Side-chain edits to a nanobody against a Phytoplasma cold shock domain-containing protein

The target was a cold shock domain-containing protein from Phytoplasma.

Target sequence: MEKQTKVKWQGTTKWFNTQKSFGFIKGATPIGEIPTSEIAEQFGVDASEIDQLVDKRVKEEDDLFCHANNIIQGNTKPLPGHYQNSRYKKLEENDKVEFFIKLVNGREQACFIVLV

Starting nanobody, numbered sequentially along the chain: QVQLVESGGGLVQAGGSLRLSCAASGYIISIYIMGWFRQAPGKEREGVAAMRRVSGTTLYADSVKGRFTISRDKGKNTVYLQMDSLKPEDTATYYCAASSRAGWKEGNLQWGQGTQVTVSS

Co-folded model of the target and the binder:
């Protein structure tokens, strides 16, 4: 029986608008494949969410859309604060991130985004 | 799944130094943070030092700042804890830990087996 894997990507934040809760990642580059069972365990998600993940870009040169809702671990400010709450997650320009890519209604989005 | 192997513990006199190592293997690209916890007899396990895998950003417990230094091998999945100016209160079992989830929370970590550090007066 064949085991599935999904490609994990790395990139850098081009810009992110905290007020509007979205931005773009540049330079998305594959870094390896992760077994789907590991992804499910790491992120607490089921097979239907993992099945949406893609292993190839539609256009490799395009910036990659990212929404705050898809950030698992965003920026850590020097002060203690409230941004550990998932509803206030954000990225900053030039942050290094790792993520997966999903296809929703024909549109690529970064998901499972972790600041690294 | 990752495996963590610690080494470098032992007995040392107060004021001395030790260097701990932790090598990670397995699906290491899933690791976002590596670091160290310690637990002395009769006490709760406490965080000592942590490092983000890619950026190298570090975090230290106040009790070890200026005495302990976390570092890593360039291009490898090994982290080190250099412990200088050791005190008897640093005596503990030291655990390597790795996080593949958000944050540095004890309940979400993968653990090494631990290595004993004993500091005599």

All structures and outcomes below come from a model's predictions of the interface, and none was measured in a laboratory.

(1) The first design carried aspartate in place of Arg101, in the nanobody's CDR3, and scored below the starting sequence. The edit reversed a charge, but neither sequence had a reliable predicted position on the target, so no contact could account for the decline. The starting sequence remained the working design.

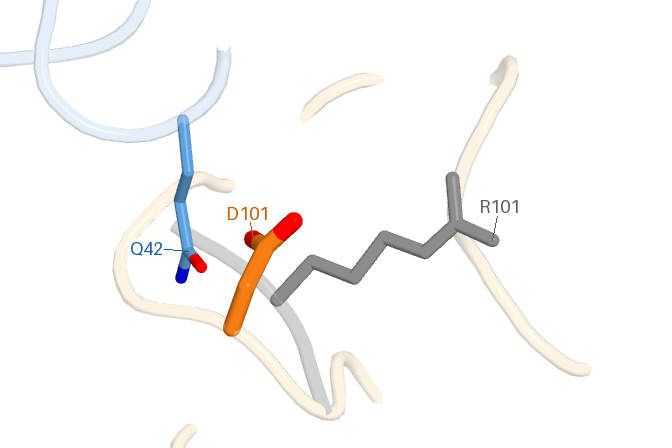
Aspartate in place of Arg101, superimposed near target Gln42, with the old side chain in gray, the new one in orange and target residues in blue. Dashes in these pictures mark polar contacts in a single prediction; the discussion ignores those that don't recur across predictions.

(2) With histidine in place of Ser30 in CDR1 and alanine in place of Val54 in CDR2, predicted binding was reduced. One side chain grew and the other shrank, while the binding mode stayed uncertain. Their effects could not be separated, and neither was kept.

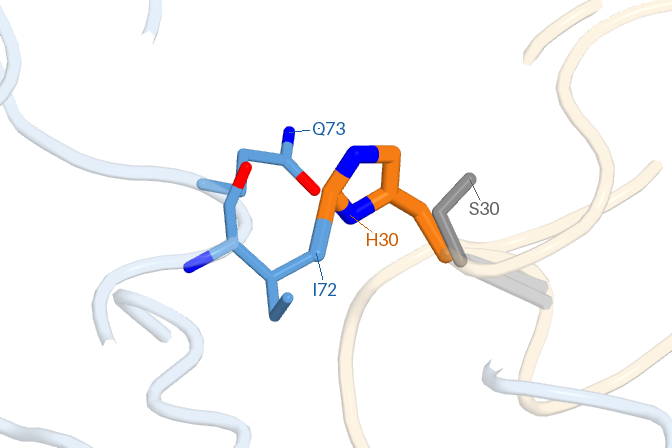
Histidine in place of Ser30, superimposed, with target Ile72 and Gln73.

(3) Tyrosine in place of Arg52, in CDR2, decreased predicted affinity. A flexible, positively charged side chain became a neutral aromatic one. Without a dependable model of either complex, it was unclear whether charge or shape mattered, and arginine was retained.

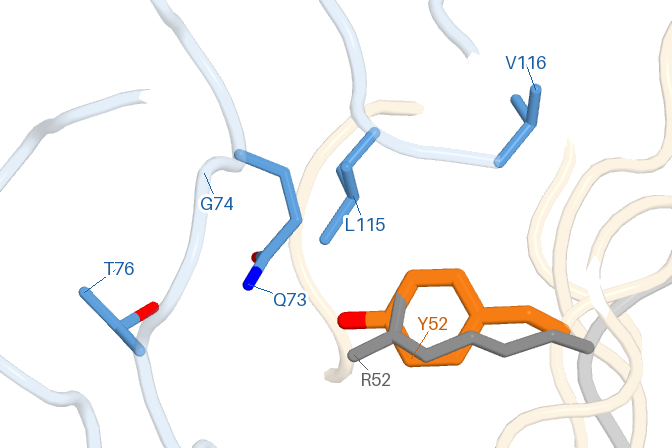
Tyrosine in place of Arg52, with target Gln73, Gly74, Thr76, Leu115 and Val116.

(4) A design combining phenylalanine in place of Tyr32 in CDR1 with glutamine in place of Ala102 in CDR3 scored below the working design. The first edit removed a hydroxyl, and the second added a longer, polar side chain. The interface remained undefined, leaving the cause open, and both were dropped.

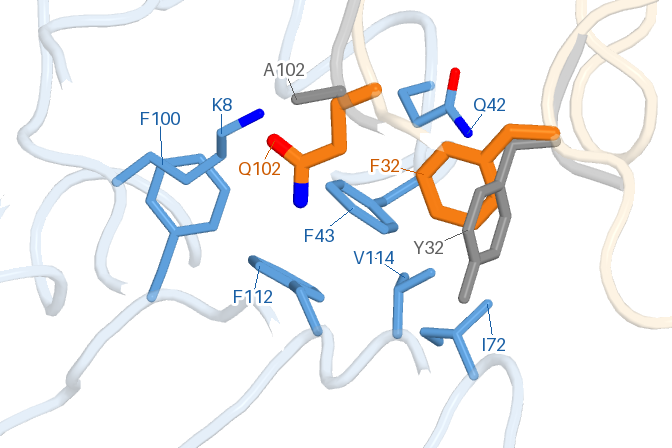
Phenylalanine in place of Tyr32 and glutamine in place of Ala102, superimposed, with target residues including Lys8, Ile72 and Val114.

(5) Predicted binding with tryptophan in place of Tyr32 was reduced. The larger ring system did not settle the nanobody on the target, so there were no trustworthy contacts to compare. Tyrosine stayed.

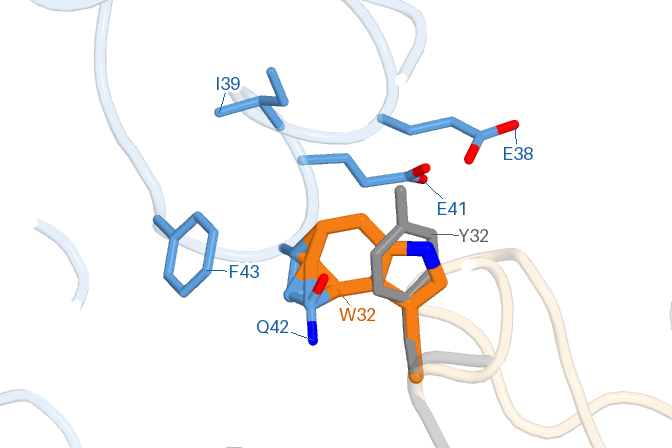
Tryptophan in place of Tyr32, superimposed, with target Glu38, Ile39, Glu41, Gln42 and Phe43.

(6) Phenylalanine in place of Arg53 in CDR2, together with glycine in place of Arg101, decreased predicted affinity. The pair removed two positive charges, but the nanobody's placement was still doubtful and the decline could not be assigned to either edit. Both arginines were retained.

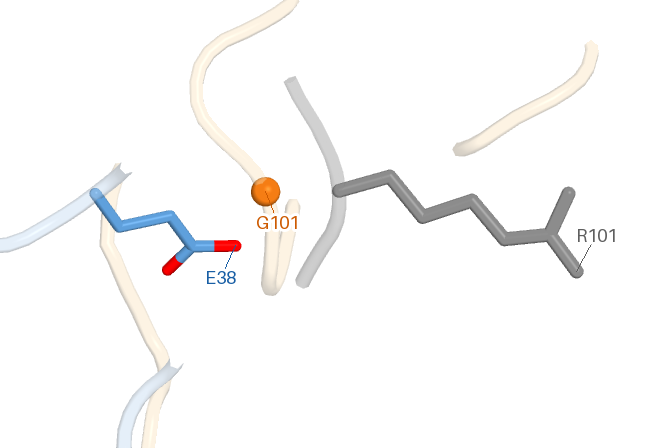
Glycine in place of Arg101, superimposed, with target Glu38.

(7) The next design had histidine in place of Tyr32 and glycine in place of Ala102, and it scored below the working design. It offered a smaller, more polar ring in CDR1 and a more flexible backbone in CDR3. No credible complex emerged to explain the result, and the working design was still the starting sequence.

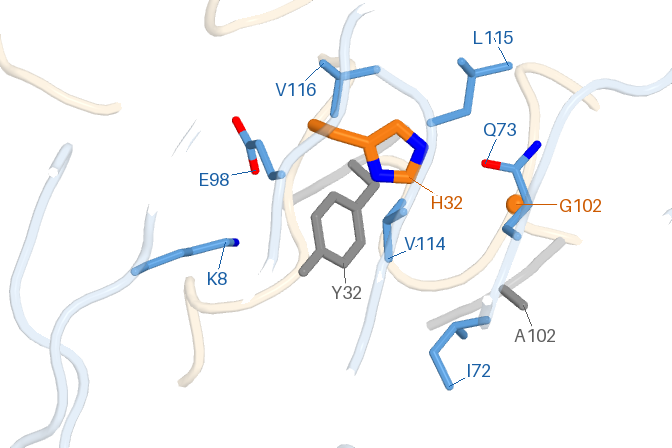
Histidine in place of Tyr32 and glycine in place of Ala102, with target residues including Lys8, Glu98, Val114 and Val116.

(8) With aspartate in place of Gly103 and tyrosine in place of Lys105, both in CDR3, predicted binding was improved. The model now gave a well-defined interface, in which Asp103 formed a salt bridge with target Arg87 and Tyr105 rested against target Gln84. Charge pairing and the broad face of a ring may each have helped to anchor the loop, although neither edit was tested alone. Both entered the working design.

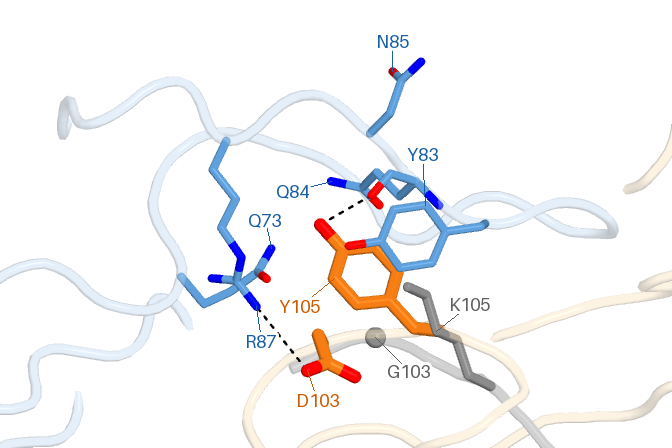
Aspartate in place of Gly103 and tyrosine in place of Lys105, with target Gln73, Tyr83, Gln84, Asn85 and Arg87.

(9) Lysine in place of Arg52 increased predicted affinity. The arginine had hydrogen bonded to the backbone of target Thr76 and lain against target Pro78, whereas lysine only grazed target Thr76, Leu115 and Val116. These weaker contacts did not explain the gain. Given the earlier result with tyrosine, the site may favor a slender, positively charged side chain. Lys52 was carried forward.

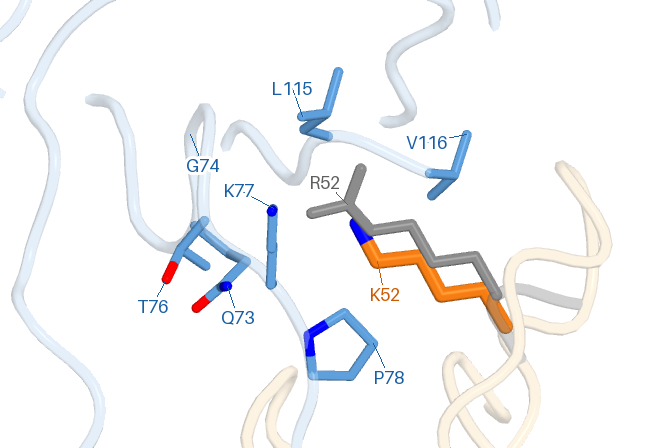
Lysine in place of Arg52, with target residues including Thr76, Pro78, Leu115 and Val116.

(10) Threonine in place of Ser55, in CDR2, left predicted binding essentially unchanged. Serine had made two kinds of hydrogen bond to the backbone of target Val116, one of them from its own backbone. Threonine lost that backbone-to-backbone bond, kept the other and added close contact with the valine. The loss and gain may have offset each other, and the working design kept serine.

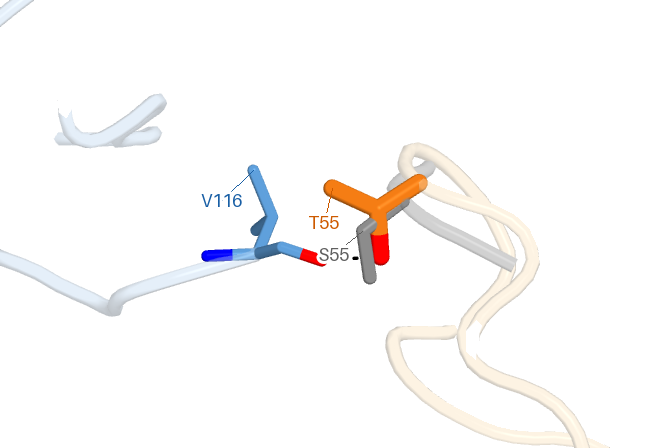
Threonine in place of Ser55, with target Val116.

(11) With asparagine in place of Arg101, the design scored far below the working design. Arginine had lain against Gln42 in a target helix, and after the edit the model could no longer place the nanobody with any certainty. That helix also carries target Glu38 and Glu41, so a long, positive side chain probably suited it better than a short, neutral one. This reading also fitted the earlier result with aspartate. Arg101 was retained.

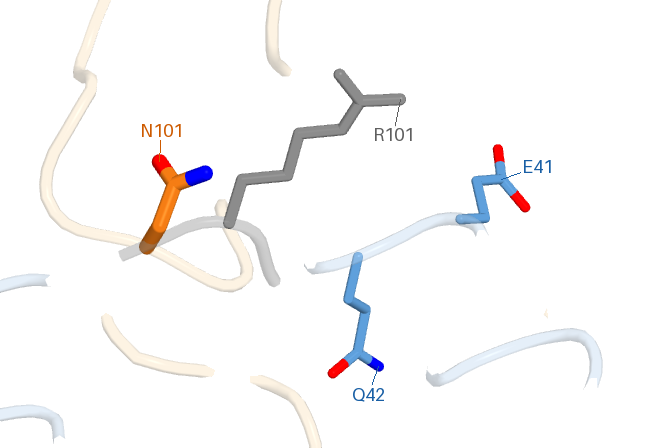
Asparagine in place of Arg101, superimposed, with target Glu41 and Gln42.

(12) Phenylalanine in place of Tyr27 in CDR1, combined with serine in place of Arg101, sharply decreased predicted affinity. Tyr27 had contacted target Pro35 and Glu38, and Arg101 had contacted target Gln42, but the edited nanobody had no well-defined binding mode. Since replacing Arg101 alone had produced a similar drop, its loss may have been sufficient. The effect of phenylalanine was unresolved, and neither edit was kept.

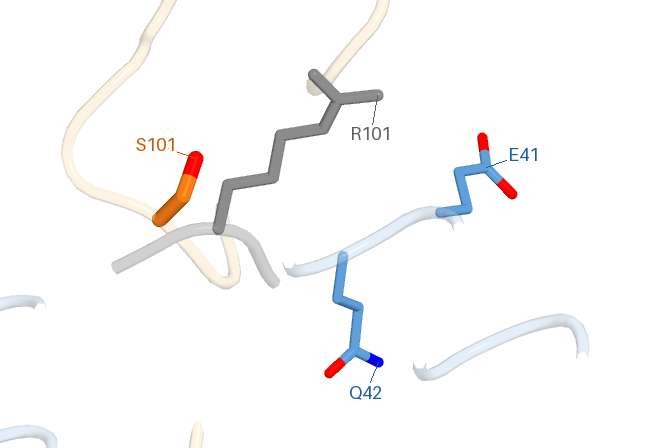
Serine in place of Arg101, superimposed, with target Glu41 and Gln42.

(13) A design with arginine in place of Tyr27 scored above the working design. Arginine preserved the tyrosine's contacts with target Pro35 and Glu38, reached target Ile34 and added a salt bridge with Glu38. Elsewhere, the nanobody's Asp103 gained contact with target Tyr83. Arginine's hydrocarbon stem can cover nonpolar surface while its tip pairs with an acid, which plausibly suited this mixed patch. Arg27 joined the working design.

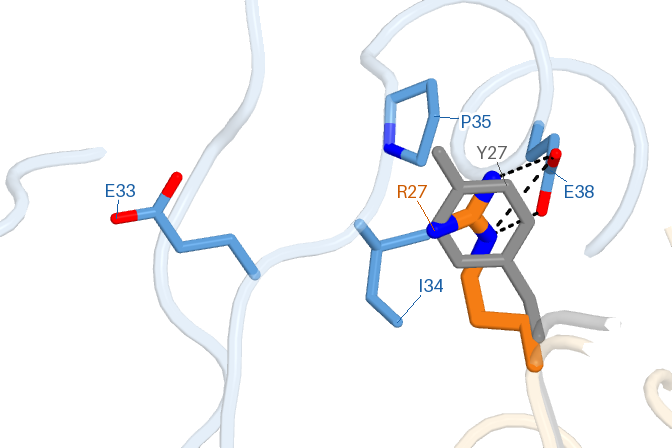
Arginine in place of Tyr27, with target Glu33, Ile34, Pro35 and Glu38.

(14) Isoleucine in place of Ala102 reduced predicted binding. Alanine had touched only target Val114, while isoleucine also reached target Ile72, Gln73 and Gly74. Elsewhere, Ser30 gained a hydrogen bond to target Glu38, and Arg101 exchanged its salt bridge with target Glu41 for a hydrogen bond to that residue's backbone. Leu59 lost contact with target Pro78, as did Asp103 with target Tyr83. The added bulk may have shifted the nanobody into a poorer overall fit, and alanine was retained.

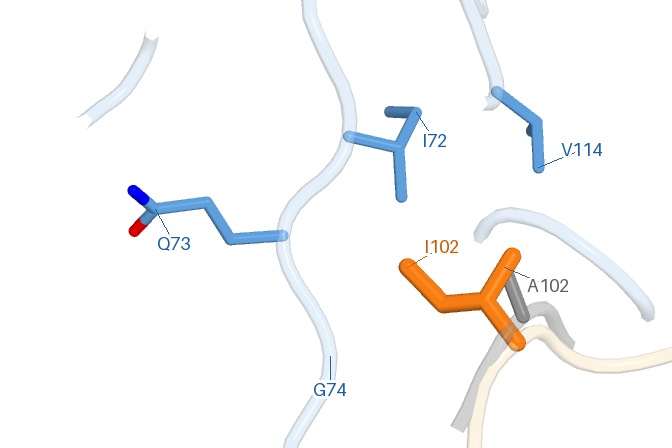
Isoleucine in place of Ala102, with target Ile72, Gln73, Gly74 and Val114.

(15) With glycine in place of Arg27 and valine in place of Tyr32, predicted affinity decreased steeply. Arg27 had supplied the salt bridge to target Glu38 and contacts with target Ile34 and Pro35. Tyr32 had hydrogen bonded to target Lys8 and fitted against Lys8, Val114 and Val116. The edited complex could not be modelled reliably, probably because CDR1 had lost much of its hold, though the share of each edit was unknown. Both were discarded.

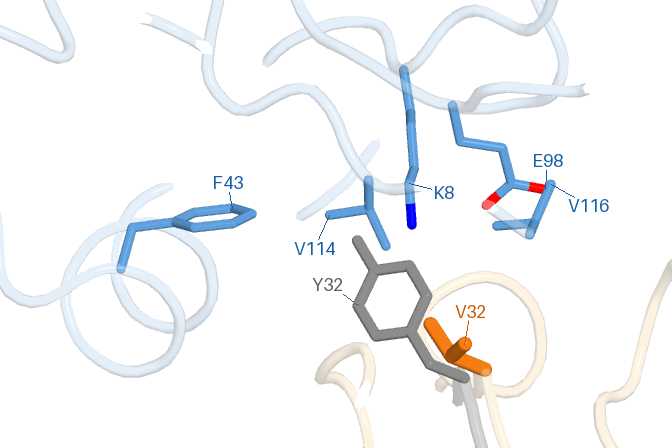
Valine in place of Tyr32, with target Lys8, Phe43, Glu98, Val114 and Val116.

(16) Glutamate in place of Gly107, in CDR3, scored about level with the working design. Neither residue made a persistent contact with the target. The salt bridge from Arg101 to target Glu41 and the contact of Asp103 with target Tyr83 both disappeared, suggesting that neither was decisive in itself. Glycine was kept.

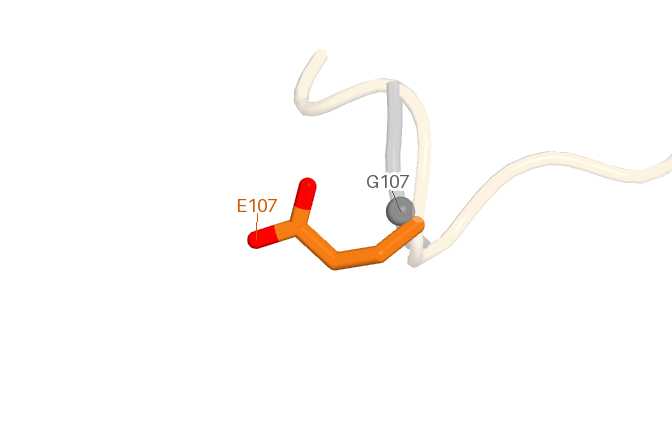
Glutamate in place of Gly107, with no target residue near enough to be drawn.

Design 13 was the best overall. It carried Arg27, Lys52, Asp103 and Tyr105, scored far above the starting sequence and had a confidently predicted interface.

Final sequence: QVQLVESGGGLVQAGGSLRLSCAASGRIISIYIMGWFRQAPGKEREGVAAMKRVSGTTLYADSVKGRFTISRDKGKNTVYLQMDSLKPEDTATYYCAASSRADWYEGNLQWGQGTQVTVSS

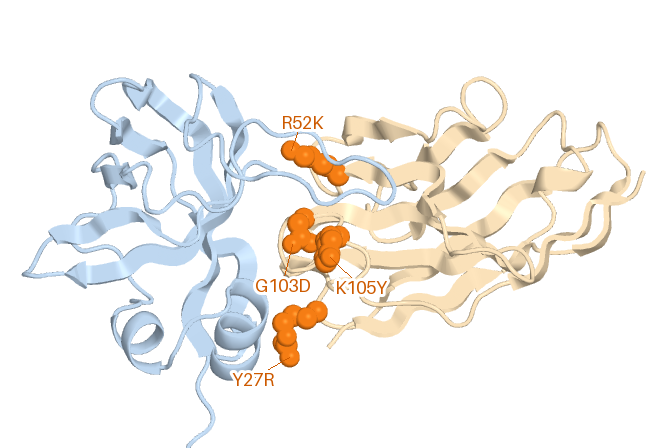
The whole final complex, with the target in pale blue, the nanobody in pale orange and side chains that differ from the start as orange spheres.

Along the target's acidic helix, the predictions favored long, positive side chains: Arg27 beside target Ile34, Pro35 and Glu38, and Arg101 beside target Glu41 and Gln42. Against target Lys8, Val114 and Val116, they favored Tyr32, which combined a ring with a hydrogen-bonding group. In CDR2 they preferred lysine at position 52, which in the final model hydrogen bonded to the backbone of target Leu115, and accepted either serine or threonine at position 55. Arg53 paired with target Glu98, while Ile29, Phe37, Val54, Leu59 and Trp104 supplied nonpolar contacts whose individual worth was not tested.

The predictions also favored Asp103 and Tyr105 as a pair, although their initial contacts with target Arg87 and Gln84 were not among those of the final model, where Asp103 lay against target Tyr83. They argued against short neutral or acidic side chains at position 101 and against added bulk at position 102, where alanine fitted against target Val114. Every design that replaced Tyr32 also scored lower, though only tryptophan was tested alone.